Antibody Fv substitutions against an Anaerovibrio plasmid stabilization protein

The target was a plasmid stabilization system protein from Anaerovibrio, possibly a single domain of it. The site spanned helices, strands and loops, with both hydrophobic and charged side chains. All structures and binding outcomes here were computed, and none was measured in an assay.

Target: MKYTVIVSPNAKEQLVTKAAELTIVQDEALGQKFIDAFISGKESLENMPERGARRLKYLPPMYRLIPFWLHLWLVYRVNKKEKVVYIDLVLDDRSDYGSLFDT

Starting Fv: VH: QVQLQQWGAGLLKPSETLSLTCAVYGGDSDDYTWSWIRQPPGKGLEWIGEIDVNGNSLYNPSLKSRVTISVDTSKNQFSLKLSSVTAADTAVYYCARVGMMILGNRKVNWGQGTLVTVSS VL: DVVMTQSPLSLPVTPGEPASISCRSSQSLLGSSGKSNLDWYLQKPGQSPQLLIYLGSKRASGVPDRFSGSGSGTDFTLKISRVEAEDVGVYYCMQILQVPPTFGQGTKVEIK

Folding the sequences together gives this model.
Amino acid sequence: MKYTVIVSPNAKEQLVTKAAELTIVQDEALGQKFIDAFISGKESLENMPERGARRLKYLPPMYRLIPFWLHLWLVYRVNKKEKVVYIDLVLDDRSDYGSLFDT
Amino acid sequence: QVQLQQWGAGLLKPSETLSLTCAVYGGDSDDYTWSWIRQPPGKGLEWIGEIDVNGNSLYNPSLKSRVTISVDTSKNQFSLKLSSVTAADTAVYYCARVGMMILGNRKVNWGQGTLVTVSS
Amino acid sequence: DVVMTQSPLSLPVTPGEPASISCRSSQSLLGSSGKSNLDWYLQKPGQSPQLLIYLGSKRASGVPDRFSGSGSGTDFTLKISRVEAEDVGVYYCMQILQVPPTFGQGTKVEIK
């Protein structure tokens, strides 16, 4: 059966902010395409969510990553027992991702 | 060793469409974006746009109305189309593959460049 | 667009001497992580550009430690502690914070 995918409030805020930025830089159509790419990425996690990379020692070990828009990644965790995926944040691969989890 | 090879017509007349293709050899296919950059003769570099494996693209606003970048993941190829060319579009065109810092060091691989001349 | 201004535009050097190239952006390049979104490239004669420095100060893989980047926000410097003959070419700074990414005009380094 498919996984239920839940988007955190923090991730929603990041997505809204990024869509607004793309709308300003380009146009509303690009902002909408970004949201569509996110929706496609979110829906793709309904199946085989454990395919996402766990490559980074700087992220908490439960997190997995998939790319969805250019240099942006969905950071998520899988509860296999409950069949739930939690998208907790959006990560820009151009940032020093280590500092997002340590200060 | 990752290698990018690019090809396409090098001589165009005004109003024609520039069309270039870039193929990636010897690298893994993971987690990269692809870019087109141009360099007019004797001048600096200008970013044209980028695309990911899912076909999501972003273009320089100055060129957006004339540019299309496409990807064919089955062939590890991506292409540039620039419509309605003028002499101002004469440049060396480069493709580049940009790696993810999340996976380690930032890696950028460039193609050999293709001179495109638009006759007056 | 973010304007990137390099100085000098021409830099004749003697092998073994240090070299310094300045890059200034019209807007701050600080990202949310506190790192500057600035890369340095070298284009050797007849070659494609190659990445030297990213995030203002990090050396790309395979780049000799004689190359160093410094600065933050709007003012950046690339230094070559001891220039070698293979270091000739045009050096570009590039900002990647805002779309479109933009390059400086280039600094031509050549042996005098």
């Amino acid at each position: 059966m498919k996984y239920t995918v839940i988007v955190s409030p923090n991730a929603k805020e990041q997505l809204v902010t990024k869509a607004a930025e793309l709308t300003i830089v380009q146009d509303e159509a690009l902002g909408q395409k970004f949201i569509d790419a996110f929706i496609s990425g979110k829906e793709s996690l309904e199946n085989m969510p454990e395919r996402g990379a766990r490559r980074l020692k700087y992220l908490p070990p439960m997190y997995r990553l998939i790319p969805f828009w250019l240099h942006l990644w969905l950071v998520y965790r899988v509860n296999k027992k409950e069949k739930v995926v939690y998208i907790d944040l959006v990560l820009d691969d151009r940032s020093d991702y280590g500092s997002l989890f340590d200060t | 060793q990752v290698q990018l090879q690019q090809w396409g017509a090098g001589l165009l007349k005004p109003s024609e469409t520039l069309s270039l293709t870039c193929a990636v050899y010897g690298g893994d296919s993971d987690d990269y974006t692809w870019s087109w950059i141009r360099q007019p003769p004797g001048k600096g570099l200008e970013w044209i746009g980028e695309i990911d494996v899912n076909g999501n693209s972003l273009y320089n606003p100055s060129l957006k109305s004339r540019v299309t970048i496409s990807v064919d993941t089955s062939k590890n190829q991506f292409s540039l189309k620039l419509s309605s060319v003028t002499a101002a579009d004469t440049a060396v065109y480069y493709c580049a593959r940009v790696g993810m810092m999340i996976l380690g060091n930032r890696k950028v691989n460039w193609g050999q460049g293709t001179l495109v001349t638009v006759s007056s | 667009d973010v304007v990137m201004t390099q100085s000098p535009l021409s830099l004749p050097v003697t092998p073994g001497e240090p070299a310094s190239i300045s890059c200034r952006s019209s807007q701050s390049l600080l990202g949310s992580s506190g790192k500057s979104n600035l890369d340095w490239y070298l284009q050797k004669p007849g070659q494609s550009p190659q990445l030297l420095i990213y995030l203002g100060s990090k050396r790309a893989s395979g780049v000799p430690d004689r190359f160093s980047g410094s600065g933050s926000g709007t003012d950046f410097t690339l230094k070559i502690s001891r220039v070698e003959a293979e270091d000739v070419g045009v050096y570009y700074c590039m900002q990647i914070l805002q779309v479109p990414p933009t390059f400086g005009q280039g600094t031509k380094v050549e042996i005098k």

Binder residues carry HC (heavy chain) or LC (light chain), numbered sequentially along each chain, and all others belong to the target. Each design was compared with the parent, meaning the best design up to that point.

The first design combined HC N56L and HC I102R. HC Asn56 in CDR-H2 had hydrogen bonded to the Phe68 backbone and touched Trp69, while HC Ile102 in CDR-H3 had sat among Leu56, Trp73, Leu91, Asp93 and Tyr97. On this prediction, the pair would make binding much weaker. No reliable pose emerged. A charge in that largely hydrophobic patch was plausibly costly, though the lost asparagine could also have mattered.

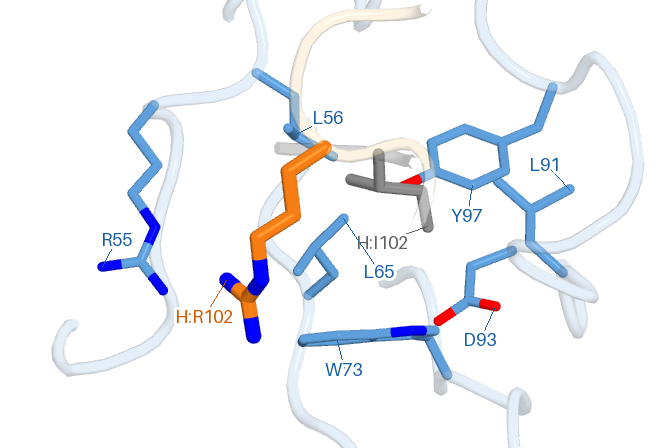
HC I102R near target Leu56, Trp73, Leu91 and Tyr97, with the old side chain gray, the new one orange and target residues blue. Here and below, any dashes link polar atoms that lie close in one sampled model; only those that persist from model to model count as bonds in the text.

HC N56L was next paired with HC M101N. HC Met101 had lain along Asp93, Arg94 and Ser95, with its backbone bonded to Asp93. Predicted binding, given these substitutions, dropped sharply. The placement was again uncertain, which cast suspicion on the shared leucine, since its side chain cannot hydrogen bond.

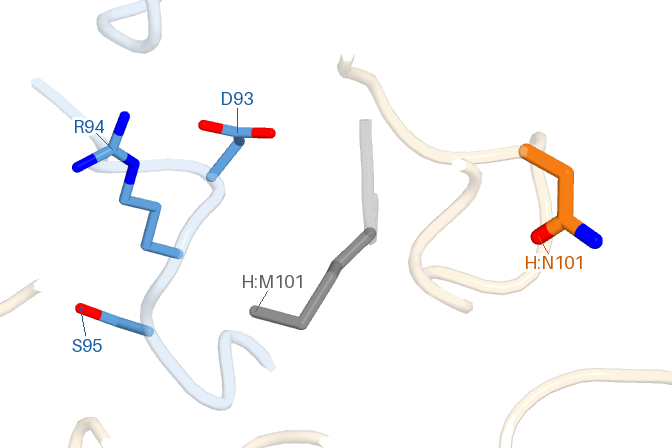
HC M101N beside target Asp93, Arg94 and Ser95, with the variant laid onto the parent's pose.

HC D52S and HC L103W replaced a CDR-H2 aspartate bonded to the Leu70 backbone and a CDR-H3 leucine resting on Arg55. One would expect this variant to bind far more weakly than the parent. It had no dependable binding mode. Serine may have been too short for the bond, or tryptophan too bulky.

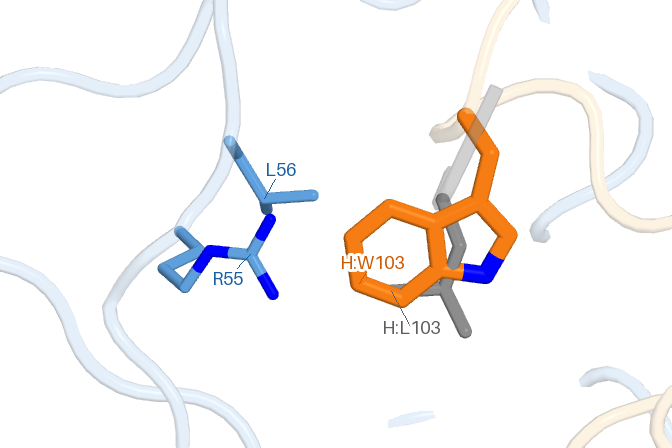
HC L103W beside target Arg55 and Leu56.

HC T33Y came with HC I51Q. HC Thr33 in CDR-H1 had touched Leu70 and bonded to His71, whereas HC Ile51 only grazed Leu70. Predicted binding strength seemed lower than the parent's. The tyrosine bonded to Asp93 and the His71 backbone, and the glutamine stayed marginal. However, HC Asp52 and HC Asn56 lost their bonds to the target backbone, and HC Asp30 its salt bridge to Arg55. The larger ring may have displaced its neighbors.

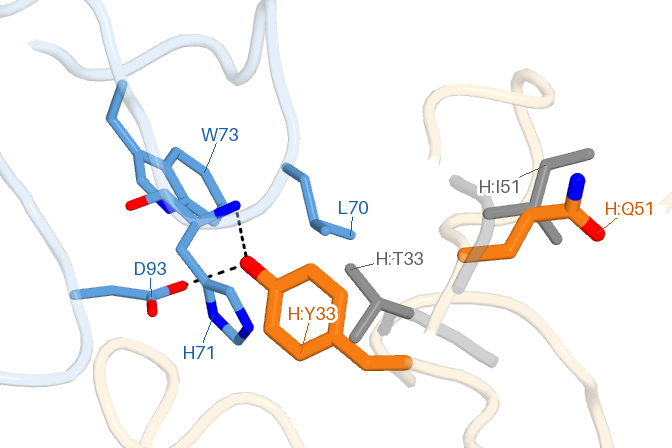
HC T33Y and HC I51Q with target Leu70, His71, Trp73 and Asp93.

HC G99S and HC L103F both fell in CDR-H3, where the glycine had brushed Asp93 and the leucine had met Arg55. On this prediction, they would make binding stronger, and this design became the parent. The serine made no lasting contact, but the phenylalanine reached Trp73 as well as Arg55. Aromatic packing was the likelier benefit, although serine could have stiffened the loop. The HC Asp30 salt bridge disappeared here too, suggesting it was dispensable.

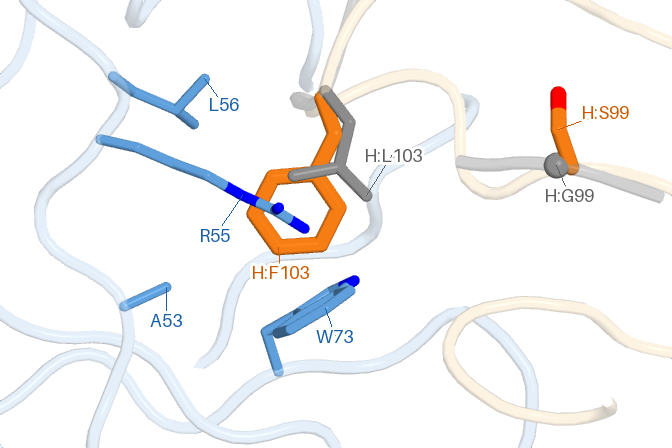
HC L103F and HC G99S with target Arg55, Leu56 and Trp73.

HC D52I, HC Y59N and LC S32R altered residues that had hydrogen bonded to the Leu70 backbone, Gln26 and Asp96, respectively. Modelled binding with all three dropped. The CDR-L1 arginine formed a salt bridge with Asp96, and the isoleucine packed against Trp69 and Leu70 without the old bond. HC Asn59 and nearby residues let go of Gln26. An exposed ion pair apparently could not repay those losses.

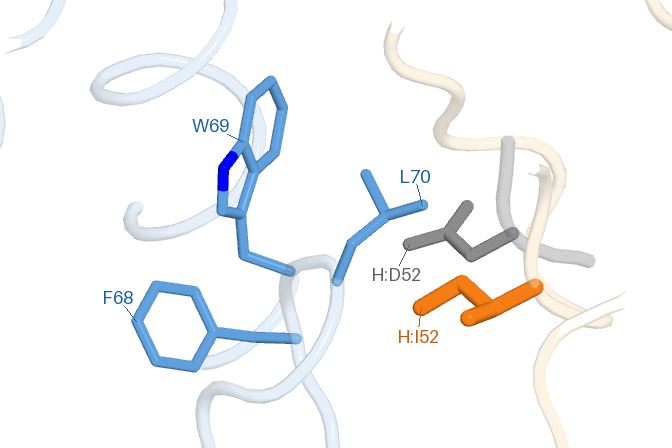
HC D52I beside target Phe68, Trp69 and Leu70.

HC D52N revisited the aspartate at Leu70, alongside HC S57D at a serine that had skimmed Leu30. One would expect the variant to bind much more weakly than the parent. Its pose was unresolved. Even a similarly sized amide may have been a poor stand-in for the carboxylate, or the new charge near Leu30 may have been unwelcome.

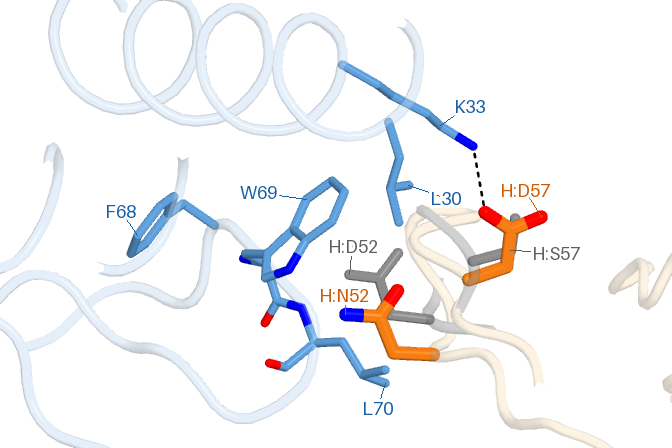
HC D52N and HC S57D with target Leu30, Trp69 and Leu70.

HC D31N, HC M101G and LC N37L followed. In this parent, HC Asp31 had no consistent partner, HC Met101 lay against Asp93, Arg94 and Tyr97, and LC Asn37 hardly reached Arg94 and Ser95. Computed binding strength seemed about level with the parent's, so the parent stayed. HC Asn31 picked up Pro67 and Trp73, the glycine lost the methionine's contacts, and the leucine remained peripheral. Either gains offset losses or the methionine contributed little.

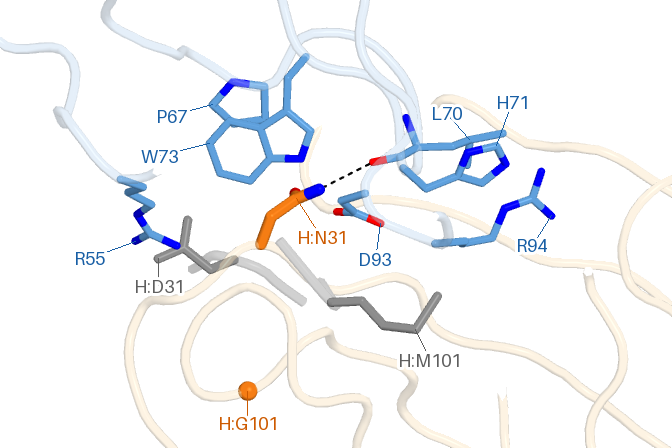
HC D31N and HC M101G with target Pro67, Trp73, Asp93 and Arg94.

HC L58V, HC M100S and LC V99Y were made together. HC Leu58 had touched Gln26, Trp69 and Leu70, HC Met100 had touched His71, Trp73 and Asp93, and LC Val99 in CDR-L3 had touched Val25. On this prediction, the trio would make binding stronger, and all three were carried forward. The valine fitted against Leu30 and Leu70, the serine bonded to Asp93, and the tyrosine covered Leu22 and Val25. Framework HC Lys64 traded its Asp27 salt bridge for a bond to the Gln26 backbone. Each new side chain seemed to suit its surroundings, so none could take sole credit.

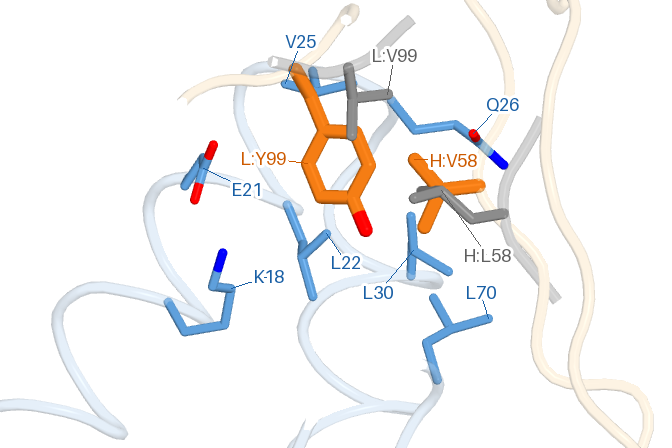
HC L58V and LC V99Y with target Leu22, Val25, Leu30 and Leu70.

HC N56Y and HC V58M enlarged residues that had rested on Trp69 and on Leu30 and Leu70, respectively. Predicted binding, given both, dropped steeply. The tyrosine added Ala37 and the methionine spread to Leu22, Gln26 and Trp69, but LC Tyr99 lost Leu22 and LC Lys35 lost Asp96. The added bulk may have crowded the light chain out of position.

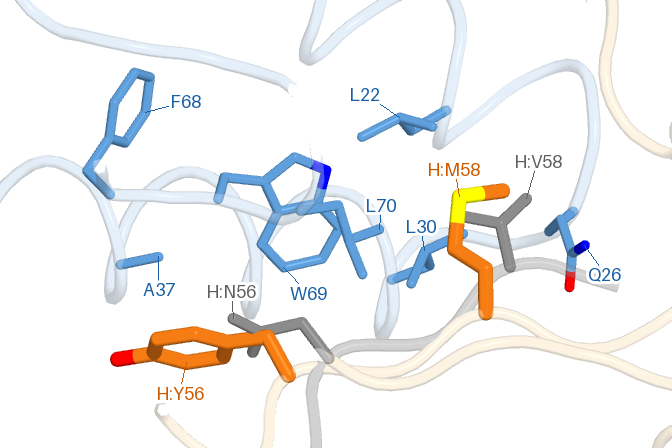
HC V58M and HC N56Y with target Leu22, Leu30, Ala37 and Trp69.

HC D31L, HC D52L and HC V98T changed an aspartate against Trp73, the aspartate bonded to Leu70 and a valine at the edge of His71. One would expect this variant to bind far less tightly than the parent. No trustworthy complex was obtained. Another replacement of HC Asp52 had accompanied a decline, hinting that its polar contact mattered.

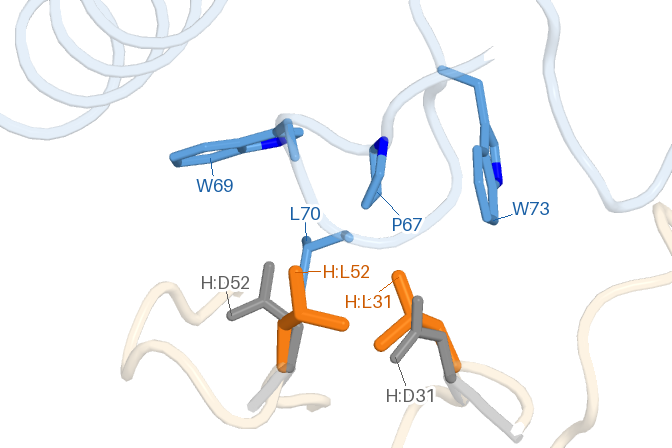
HC D52L and HC D31L with target Pro67, Trp69, Leu70 and Trp73.

HC D31E, LC L55Y and LC Y99K replaced residues touching Trp73, Asp96 and the Leu22/Val25 patch, respectively. Predicted binding strength seemed far below the parent's. The glutamate kept Trp73, the CDR-L2 tyrosine met Ser99, and LC Lys58 lost its salt bridge to Asp96. The new lysine ended up near Arg94, probably adding repulsion to the loss of hydrophobic packing.

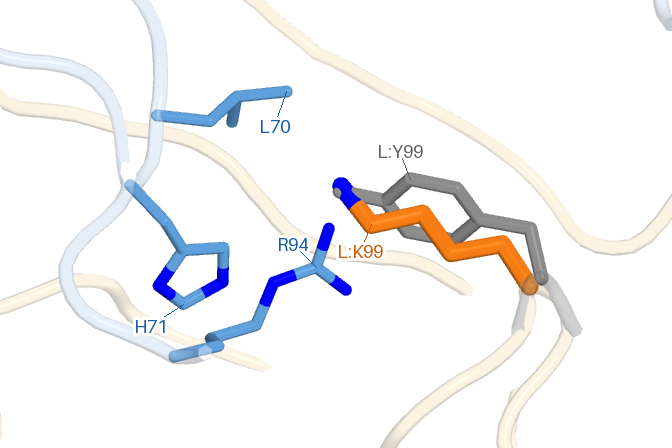
LC Y99K with target Leu70, His71 and Arg94, with the parent laid onto the new pose.

HC D31T was combined with HC E50Y. HC Asp31 had leaned on Trp73, and HC Glu50 in CDR-H2 had touched Leu70 and bonded to His71. On this prediction, the two would make binding much weaker. The threonine found no stable partner, the tyrosine kept only Leu70, and HC Ile102 slipped off Tyr97. A small acid likely suited the spot beside His71 better than a ring.

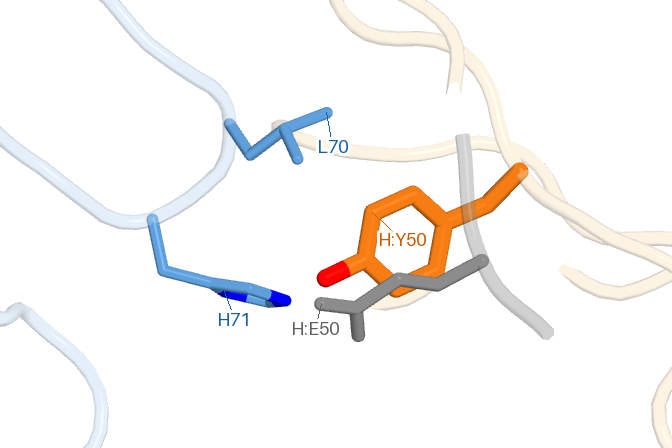
HC E50Y beside target Leu70 and His71.

HC D31Y changed the same aspartate at Trp73, together with HC W34I at a CDR-H1 position with no regular target contact. Modelled binding, given this pair, rose, and the design became the parent. The tyrosine packed against Pro67, Leu70 and Trp73 and bonded to the Leu70 backbone. A ring with a hydroxyl plausibly served both needs of this patch. The isoleucine stayed off the target, though an indirect effect remained possible.

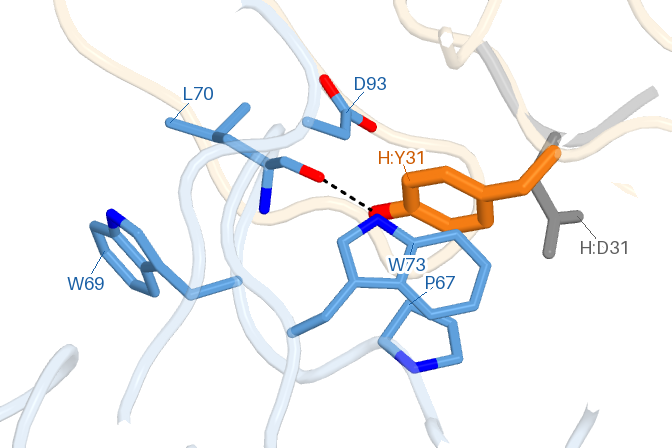
HC D31Y with target Pro67, Leu70 and Trp73.

HC S100D and LC Y99K replaced the serine bonded to Asp93 and the tyrosine over Leu22 and Val25. One would expect the variant to bind much more weakly than the parent. The aspartate sat close to the like-charged Asp93, HC Met101 lost its backbone bonds to Asp93 and Tyr97, and the lysine only brushed Gln26 and Leu70. Repulsion and lost packing probably both contributed.

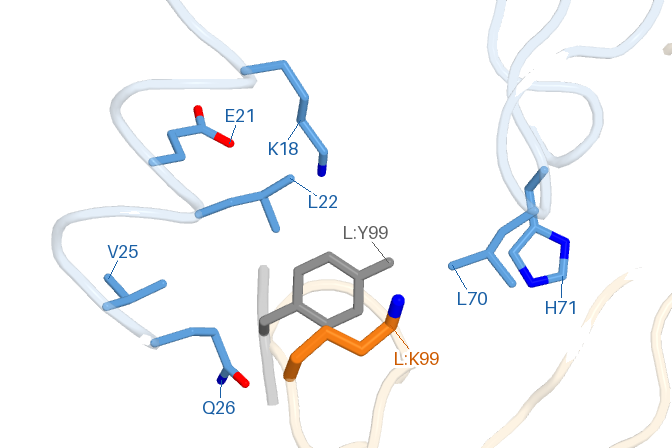
LC Y99K with target Leu22, Val25, Gln26 and Leu70.

HC V58M, HC S100W and HC R106W changed the valine on Leu30 and Leu70, the serine on Asp93 and a CDR-H3 arginine just reaching Arg94. Computed binding strength seemed far lower than the parent's. The methionine traded Leu30 for Leu22 and both tryptophans met Arg94, while HC Ser100's bond and HC Met101's backbone pairing with Asp93 vanished. Bulk may have spoiled the close fit at both sites.

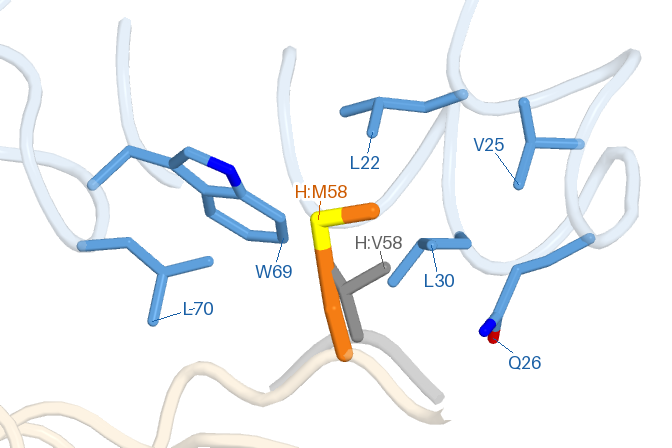
HC V58M with target Leu22, Leu30 and Leu70.

HC Y59W and LC Y99R replaced tyrosines that had engaged Gln26 and the Leu22/Val25 patch, respectively. On this prediction, they would make binding weaker. The tryptophan scarcely reached Gln26, and the arginine bonded to it but left the patch. Framework HC Pro61 also lost Val25. As with lysine, a positive side chain seemed a poor cover for this hydrophobic surface.

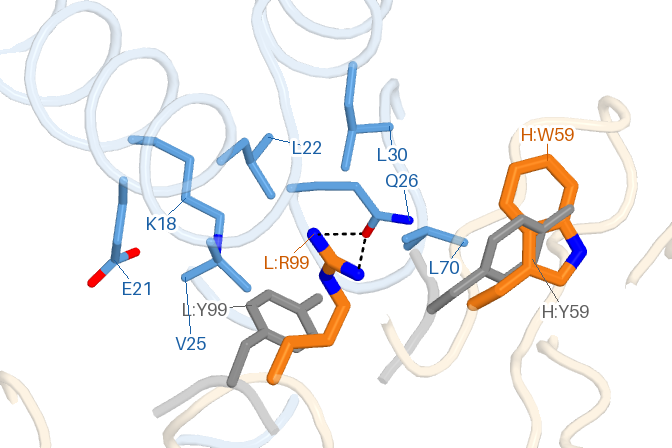
LC Y99R and HC Y59W with target Leu22, Val25 and Gln26.

HC V58E and HC G104Q altered the valine against Leu30 and Leu70 and a CDR-H3 glycine grazing Arg55. Predicted binding, given these substitutions, dropped. The glutamate formed a salt bridge with Lys18 and bonded to Trp69, while the glutamine found no partner. HC Phe103 lost Trp73, and LC Ile96 lost its backbone bond to Arg94. Placing a charge among leucines may have cost more than it returned, or removing glycine may have strained the loop.

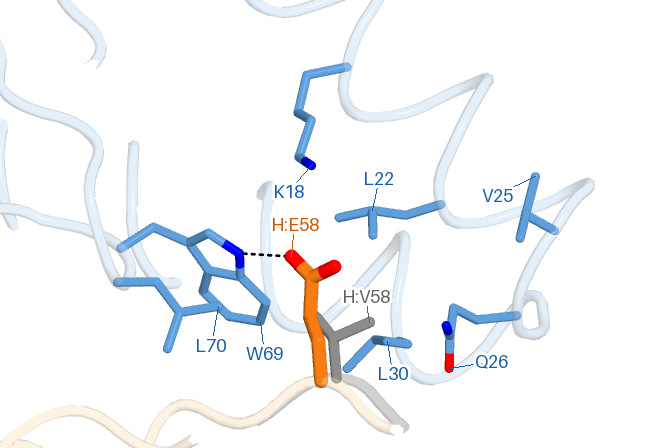
HC V58E with target Lys18, Leu22, Trp69 and Leu70.

The best design overall carried HC D31Y, W34I, L58V, G99S, M100S and L103F, plus LC V99Y. It had a confidently modelled interface and was predicted to bind far better than the start.

Final Fv: VH: QVQLQQWGAGLLKPSETLSLTCAVYGGDSDYYTISWIRQPPGKGLEWIGEIDVNGNSVYNPSLKSRVTISVDTSKNQFSLKLSSVTAADTAVYYCARVSSMIFGNRKVNWGQGTLVTVSS VL: DVVMTQSPLSLPVTPGEPASISCRSSQSLLGSSGKSNLDWYLQKPGQSPQLLIYLGSKRASGVPDRFSGSGSGTDFTLKISRVEAEDVGVYYCMQILQYPPTFGQGTKVEIK

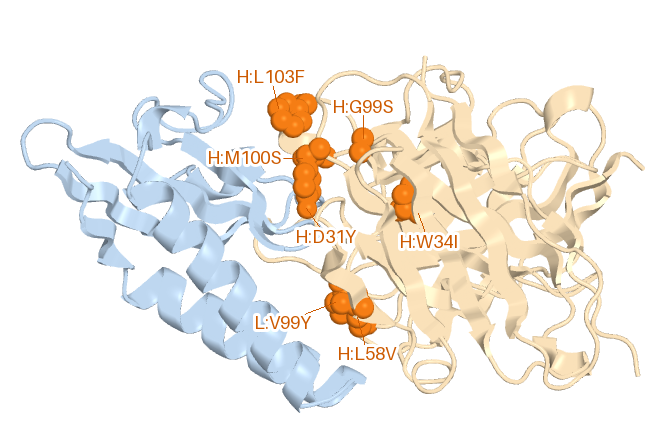
The whole final complex, with the target pale blue, the binder pale orange and side chains that differ from the start as orange spheres.

For this target, the predictions favored aromatic cover on hydrophobic patches: HC Tyr31 over Pro67, Leu70 and Trp73, HC Phe103 on Trp73, and LC Tyr99 over Leu22 and Val25. They favored aliphatic residues at HC Ile102, between Leu65, Trp73 and Tyr97, and at the compact HC Val58, against Leu30 and Leu70. Small or polar residues suited the area around Trp69 and Leu70, namely HC Thr33, Glu50, Asp52 and Asn56, while HC Ser100 bonded to Asp93. HC Tyr59 and HC Lys64 held Gln26, and LC Lys58 paired with Asp96.

The predictions disfavored replacing HC Asp52 or HC Asn56, positive charge at LC 99 or HC 102, an acid or tryptophan at HC 100, and methionine or glutamate at HC 58. New salt bridges did not rescue designs that gave up existing packing and backbone bonds. Since substitutions always came in groups, each preference remained an inference.